Side-chain edits in a nanobody designed against an ABC transporter ATPase

The target is the ATPase component, or possibly one domain of it, of an ABC-type nitrate/sulfonate/bicarbonate transport system from Fretibacterium. The site spans helices and neighbouring loops, mixing hydrophobic and charged side chains.

Target sequence: MRDVEVRGLSKSFGGRVLFRRLNLTFRAGEITVLAGENGVGKTTLLRMMLGLERPDSGEISGLPDARSALFQEDRLLPDLSAARNVALGCRRPPPREDVLRALDAVGLRESADVPARELSGGMARRAALVRALMAPGELVLLDEPFSGLDWVNLHRAAAFIRAARAGRTLIAVVHGVDAEAALGGRLLRLEPSGAAEGTG

Starting nanobody: QVQLVESGGGLVQAGGSLRLSCAASGSTSDIFSMGWYRQAPGKQREVVATSILSLGNNYADSVKGRFTISRDNDKNTVDLQMNNLKPEDTADYYCRAYVLSSSGDFEDYWGQGTQVTVSS

Residues are numbered sequentially along each chain, without an antibody numbering scheme. All structures and binding outcomes here are computed, and none is measured. Each variant is compared with the template, the best design so far.

The first variant has leucine in place of Ser54, a CDR2 residue that hydrogen-bonds to the target's Asp98 through both backbone and side chain. It ranks far lower and has no reliable pose. Leucine lacks the hydroxyl, which may matter in this template.

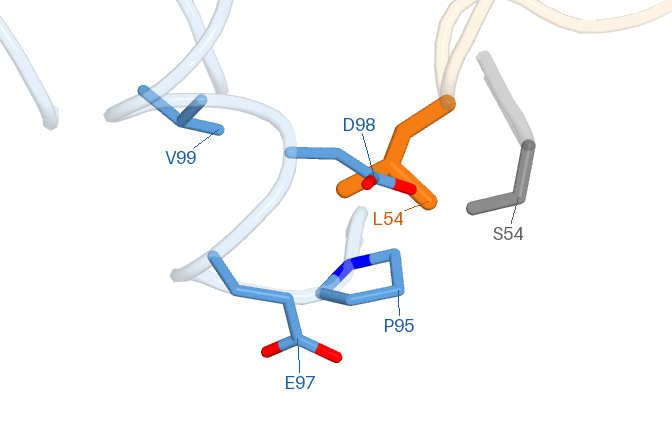
Leucine (orange) in place of Ser54 (gray), overlaid on the template's pose, with the target's Pro95, Glu97, Asp98 and Val99 (blue). Each close-up shows one of several predicted models, with close polar atoms joined by dashes; a bond that most other predictions lack is treated as absent in the text.

Next come aspartate in place of Ser33 in CDR1 and arginine in place of Asn58 in CDR2. The serine hydrogen-bonds to the backbone of the target's Ala163, and the asparagine rests against its Arg168. The variant is expected to be a much weaker binder, and its placement is uncertain. Either edit could be responsible: aspartate cannot ordinarily donate a hydrogen bond, and arginine brings like charges together.

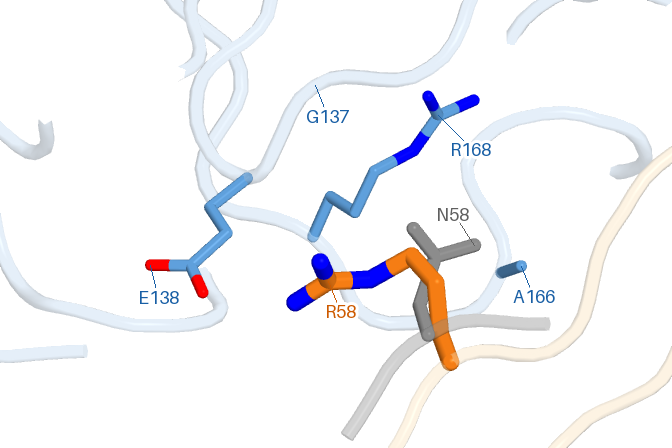
Arginine in place of Asn58, with the target's Gly137, Glu138, Ala166 and Arg168.

Another variant combines tyrosine in place of Asp30, whose backbone hydrogen-bonds to the target's Arg101, with isoleucine in place of Leu55, which lies against the target's Pro94, Asp98 and Met134. The pair ranks far lower. Tyrosine only packs against Arg101, while isoleucine trades Asp98 for the target's Cys90. Losing the bond and the negative charge near Arg101 may contribute, but the edits are not separated here.

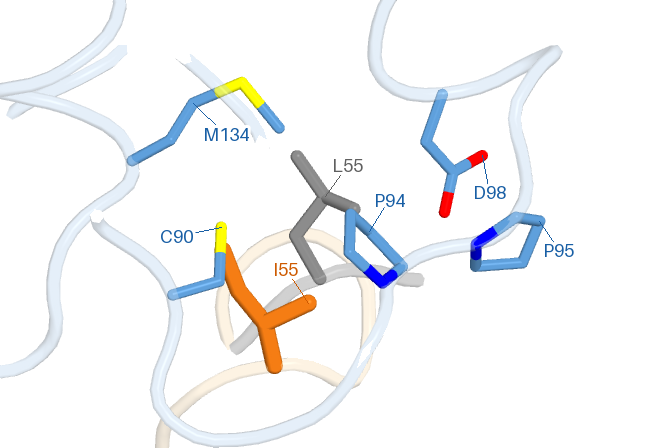
Isoleucine in place of Leu55, with the target's Cys90, Pro94, Pro95, Asp98 and Met134.

Glutamine in place of Ser33 lengthens the side chain that bonds to the target's Ala163 backbone. A much weaker binder is expected. Glutamine only grazes the target's Ala163 and Ala166, and the binder's Leu100 loses its packing on Ala159, Phe160 and Ala163. The space probably suits only a short side chain.

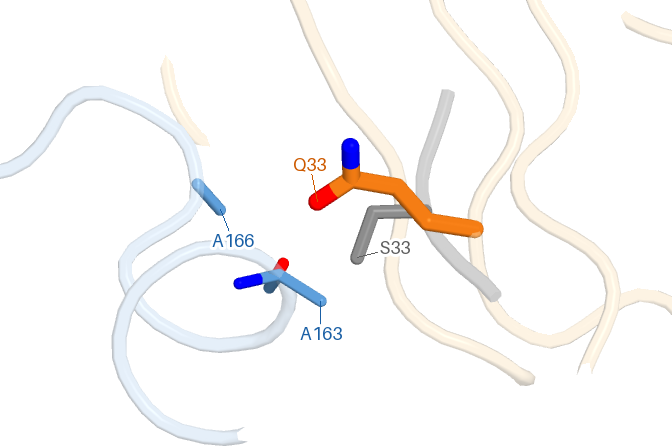
Glutamine in place of Ser33, with the target's Ala163 and Ala166.

Histidine in place of Ser54 alters a hydrogen-bond partner of the target's Asp98. The ranking is about the same. Histidine bonds to Asp98 through its side chain, which may compensate for the serine's interactions.

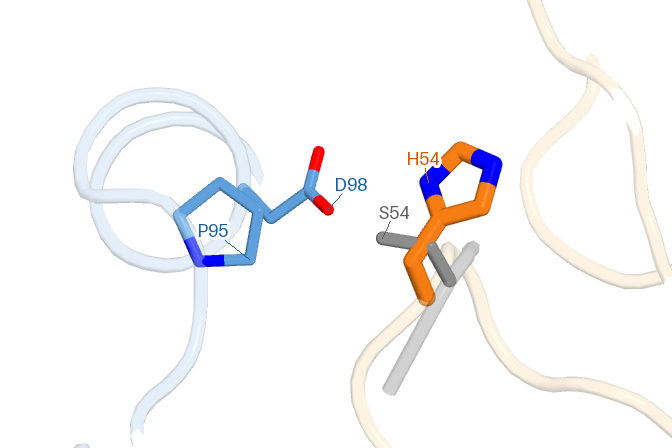
Histidine in place of Ser54, with the target's Pro95 and Asp98.

Glutamate in place of Leu53 changes a CDR2 residue lying against the target's Asp98 and Arg101. This variant ranks far lower, with no dependable pose. Although Arg101 offers an opposite charge, lost hydrophobic packing and repulsion from Asp98 plausibly outweigh it.

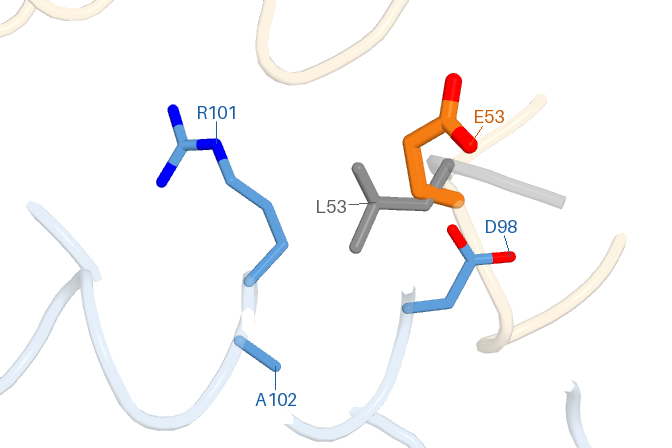
Glutamate in place of Leu53, overlaid on the template's pose, with the target's Asp98, Arg101 and Ala102.

In CDR3, threonine in place of Ser103 adds a methyl group to a residue that just brushes the target's Arg156. Predicted binding is essentially unchanged. The contact stays marginal, so the methyl probably has little to pack against.

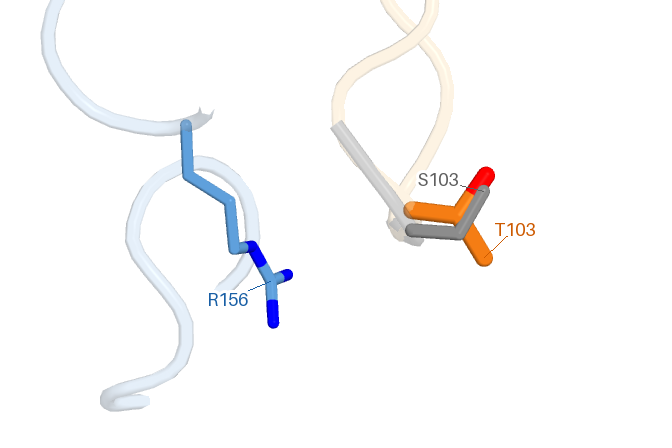
Threonine in place of Ser103, with the target's Arg156.

Phenylalanine in place of Ser33 puts a ring where the hydroxyl bonds to the target's Ala163 backbone. The variant is expected to be a much weaker binder. No convincing pose emerges, consistent with a bulky group that neither fits nor replaces the bond.

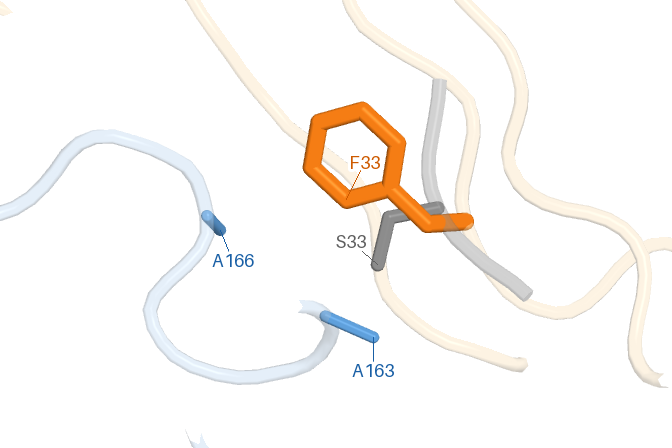
Phenylalanine in place of Ser33, with the target's Ala163 and Ala166.

Asparagine in place of Asp30, whose backbone bonds to the target's Arg101, comes with glutamate in place of Asp108, a CDR3 residue without lasting target contact. Together they rank far lower. Neither new residue holds a contact, and the binder's Ser33 loses its bond to the target's Ala163. CDR1 may have shifted, though neither edit can be singled out.

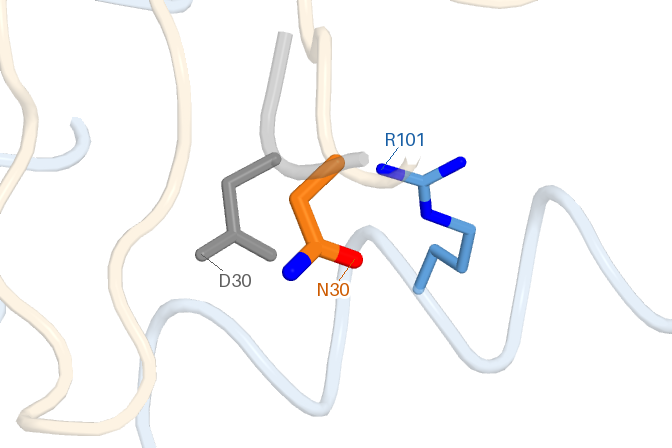
Asparagine in place of Asp30, with the target's Arg101.

Valine in place of Ile52 shortens a CDR2 side chain that meets the target's Met134 and Ala166. The variant ranks higher and becomes the template. Valine keeps Met134 and exchanges Ala166 for the target's Ala164, suggesting that the smaller hydrophobic group settles more comfortably here.

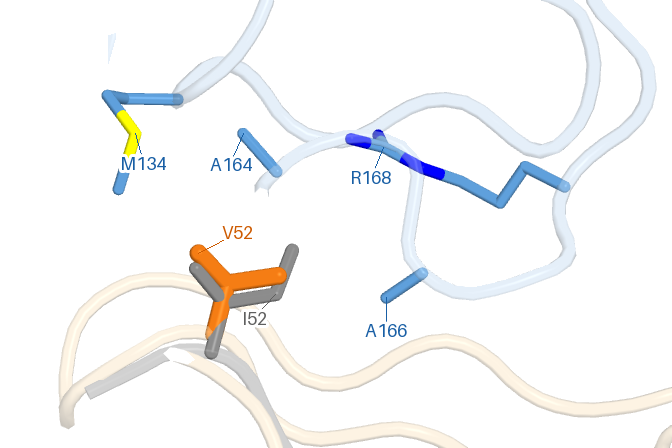
Valine in place of Ile52, with the target's Met134, Ala164, Ala166 and Arg168.

The Val52 template then receives tyrosine in place of Ser29, whose backbone bonds to the target's Arg101, and leucine in place of Ser33, the partner of the target's Ala163 backbone. The result is expected to be a much weaker binder. Tyrosine keeps its backbone bond and adds one to the target's Glu97, while leucine packs on the target's Ala166 without bonding to Ala163. The earlier variants make position 33 the likelier cause, without proving it.

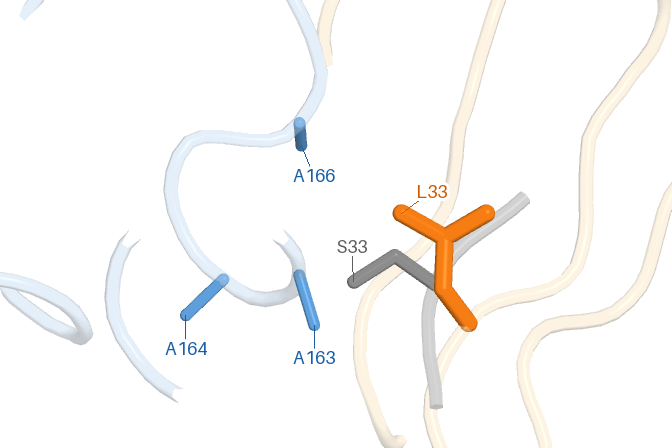
Leucine in place of Ser33, with the target's Ala163, Ala164 and Ala166.

Aspartate in place of Glu107 shortens a CDR3 residue that has no persistent target contact. This ranks lower. The aspartate makes no lasting contact either, although the binder's Asp30 loses its bond to the target's Arg101 and CDR3 packing shifts. Direct contacts do not explain the result.

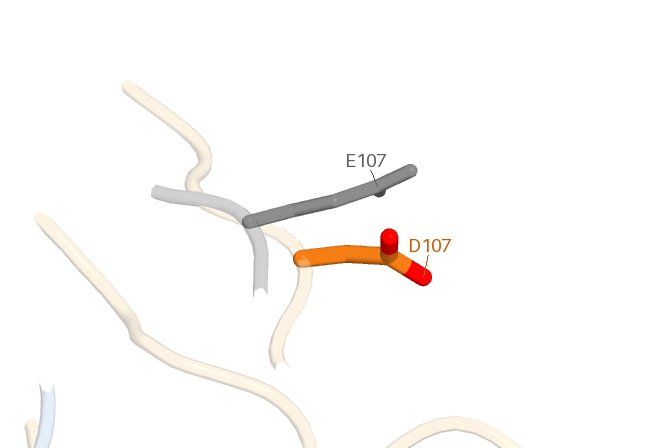
Aspartate in place of Glu107, with no target residue near enough to draw.

Asparagine in place of Asp30 now appears alone, removing the charge from a residue whose backbone bonds to the target's Arg101. A weaker binder is expected. Asparagine only skims Arg101, and the binder's Leu100 loses the target's Ala159 and Phe160. The negative charge may help hold CDR1 near the arginine.

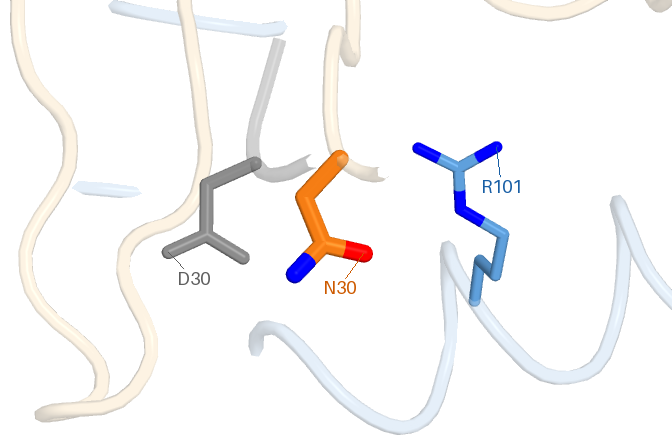
Asparagine in place of Asp30, with the target's Arg101.

The next variant pairs leucine in place of Ser54, which bonds to the target's Asp98, with leucine in place of Gly56, a CDR2 residue lacking stable target contact. It ranks higher, and both edits pass into the template. Leu54 keeps the backbone bond to Asp98 and packs against it and the target's Pro95. Leu56 lightly touches the target's Leu133 to Pro136, Ala164 and Arg168. The binder's Leu55 also reaches the target's Val99, and Asn58 bonds to the backbone of its Ala166, though Asp30 loses its bond to Arg101. Since Leu54 alone ranked far lower in the starting design, its fit probably depends on Leu56, Val52 or both.

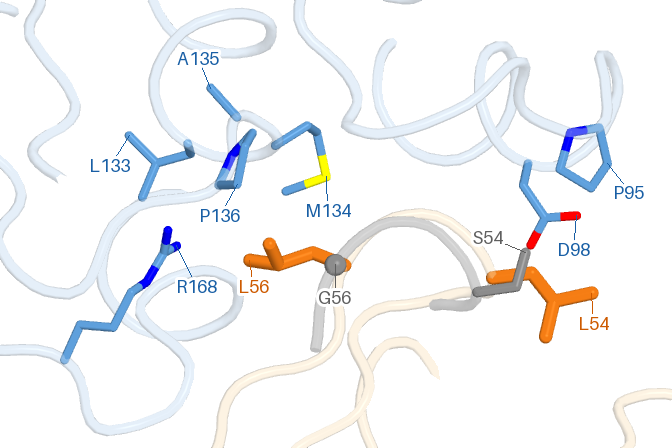
Leucines in place of Ser54 and Gly56, with the target's Pro95, Asp98, Leu133 to Pro136 and Arg168.

Leucine in place of Tyr98 changes a CDR3 residue resting on the target's Ala163. The variant is expected to be a stronger binder and is carried forward as the template. Leucine touches the same alanine, so the contacts leave the gain unexplained; a smaller side chain may simply fit better.

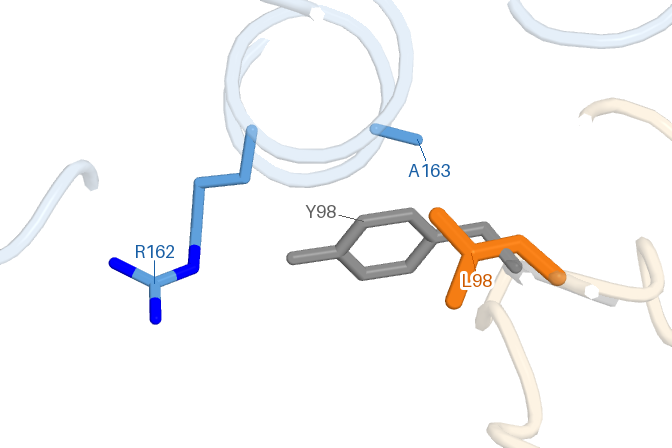
Leucine in place of Tyr98, with the target's Arg162 and Ala163.

Isoleucine in place of Leu55 returns on its own, where the leucine now meets the target's Pro94, Asp98, Val99 and Met134. It ranks about level with the template. Isoleucine exchanges Val99 for the target's Cys90, apparently an even trade. This points toward Tyr30 in the earlier pairing, although the templates differ.

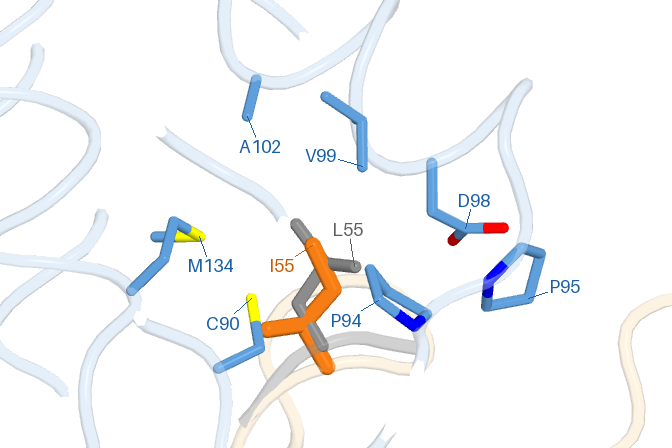
Isoleucine in place of Leu55, with the target's Cys90, Pro94, Pro95, Asp98, Val99, Ala102 and Met134.

Proline in place of Ser102 stiffens CDR3 at a residue that no longer holds a target contact. The ranking hardly moves. Proline only brushes the target's Arg156, suggesting a peripheral position.

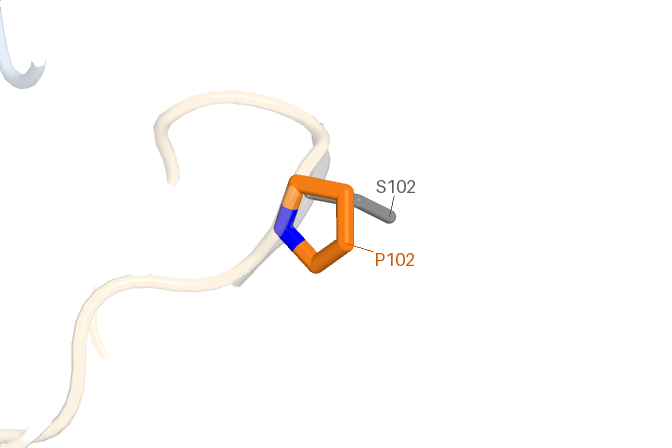
Proline in place of Ser102, with no target residue near enough to draw.

Leucine in place of Phe32 in CDR1 accompanies isoleucine in place of Leu53. The phenylalanine packs against the target's Phe160, Ala163 and Ala164, and Leu53 against its Asp98, Arg101 and Ala102. The variant is expected to be a much weaker binder and has no trustworthy pose. Both edits retain hydrophobicity, so shape probably matters at one or both positions.

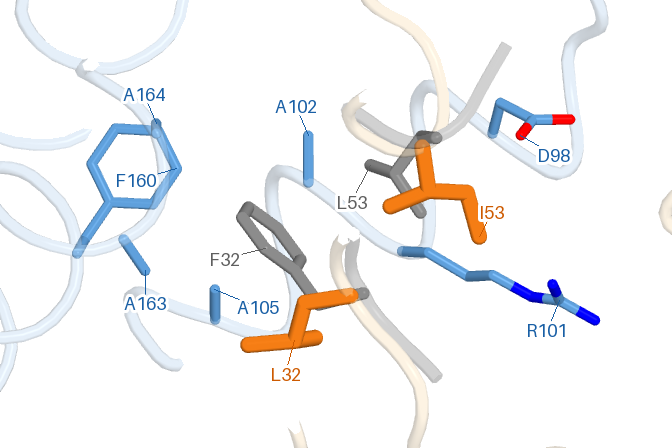
Leucine in place of Phe32 and isoleucine in place of Leu53, overlaid on the template's pose, with target residues including Asp98, Arg101, Phe160 and Ala163.

The best design overall carries Val52, Leu54, Leu56 and Leu98. It ranks far higher than the starting nanobody, and its interface is predicted with confidence.

Final nanobody: QVQLVESGGGLVQAGGSLRLSCAASGSTSDIFSMGWYRQAPGKQREVVATSVLLLLNNYADSVKGRFTISRDNDKNTVDLQMNNLKPEDTADYYCRALVLSSSGDFEDYWGQGTQVTVSS

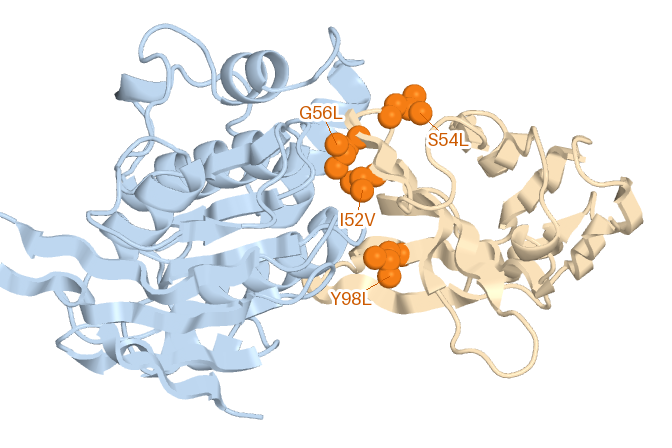
The final complex, with the target pale blue, the binder pale orange and side chains that differ from the start as orange spheres.

For this target, the predictions favor closely fitted hydrophobic side chains with hydrogen bonds around them. In CDR2, valine at 52 meets the target's Met134 and Ala164, leucine at 53 lies along its Asp98, Arg101 and Ala102, and leucine or isoleucine at 55 covers its Pro94 and Met134. Leucine at 54 is favored only as tested, alongside Val52 and Leu56. The binder's Phe32, Leu98 and Phe106 gather around the target's Ala163, with Leu100 on its Ala105. Polar support comes from the Leu54 backbone and Asn73 bonding to the target's Asp98, Asn58 bonding to its Ala166 backbone, and a salt bridge from Lys64 to its Glu138, although Asn73 and Lys64 are never varied.

The predictions also favor keeping the binder's Asp30, Ser33 and Glu107, even though none is a steady contact in the final model. They argue against larger side chains at 33, a negative charge at 53, and changing Phe32 and Leu53 together. The edits tried at 102 and 103 make little predicted difference.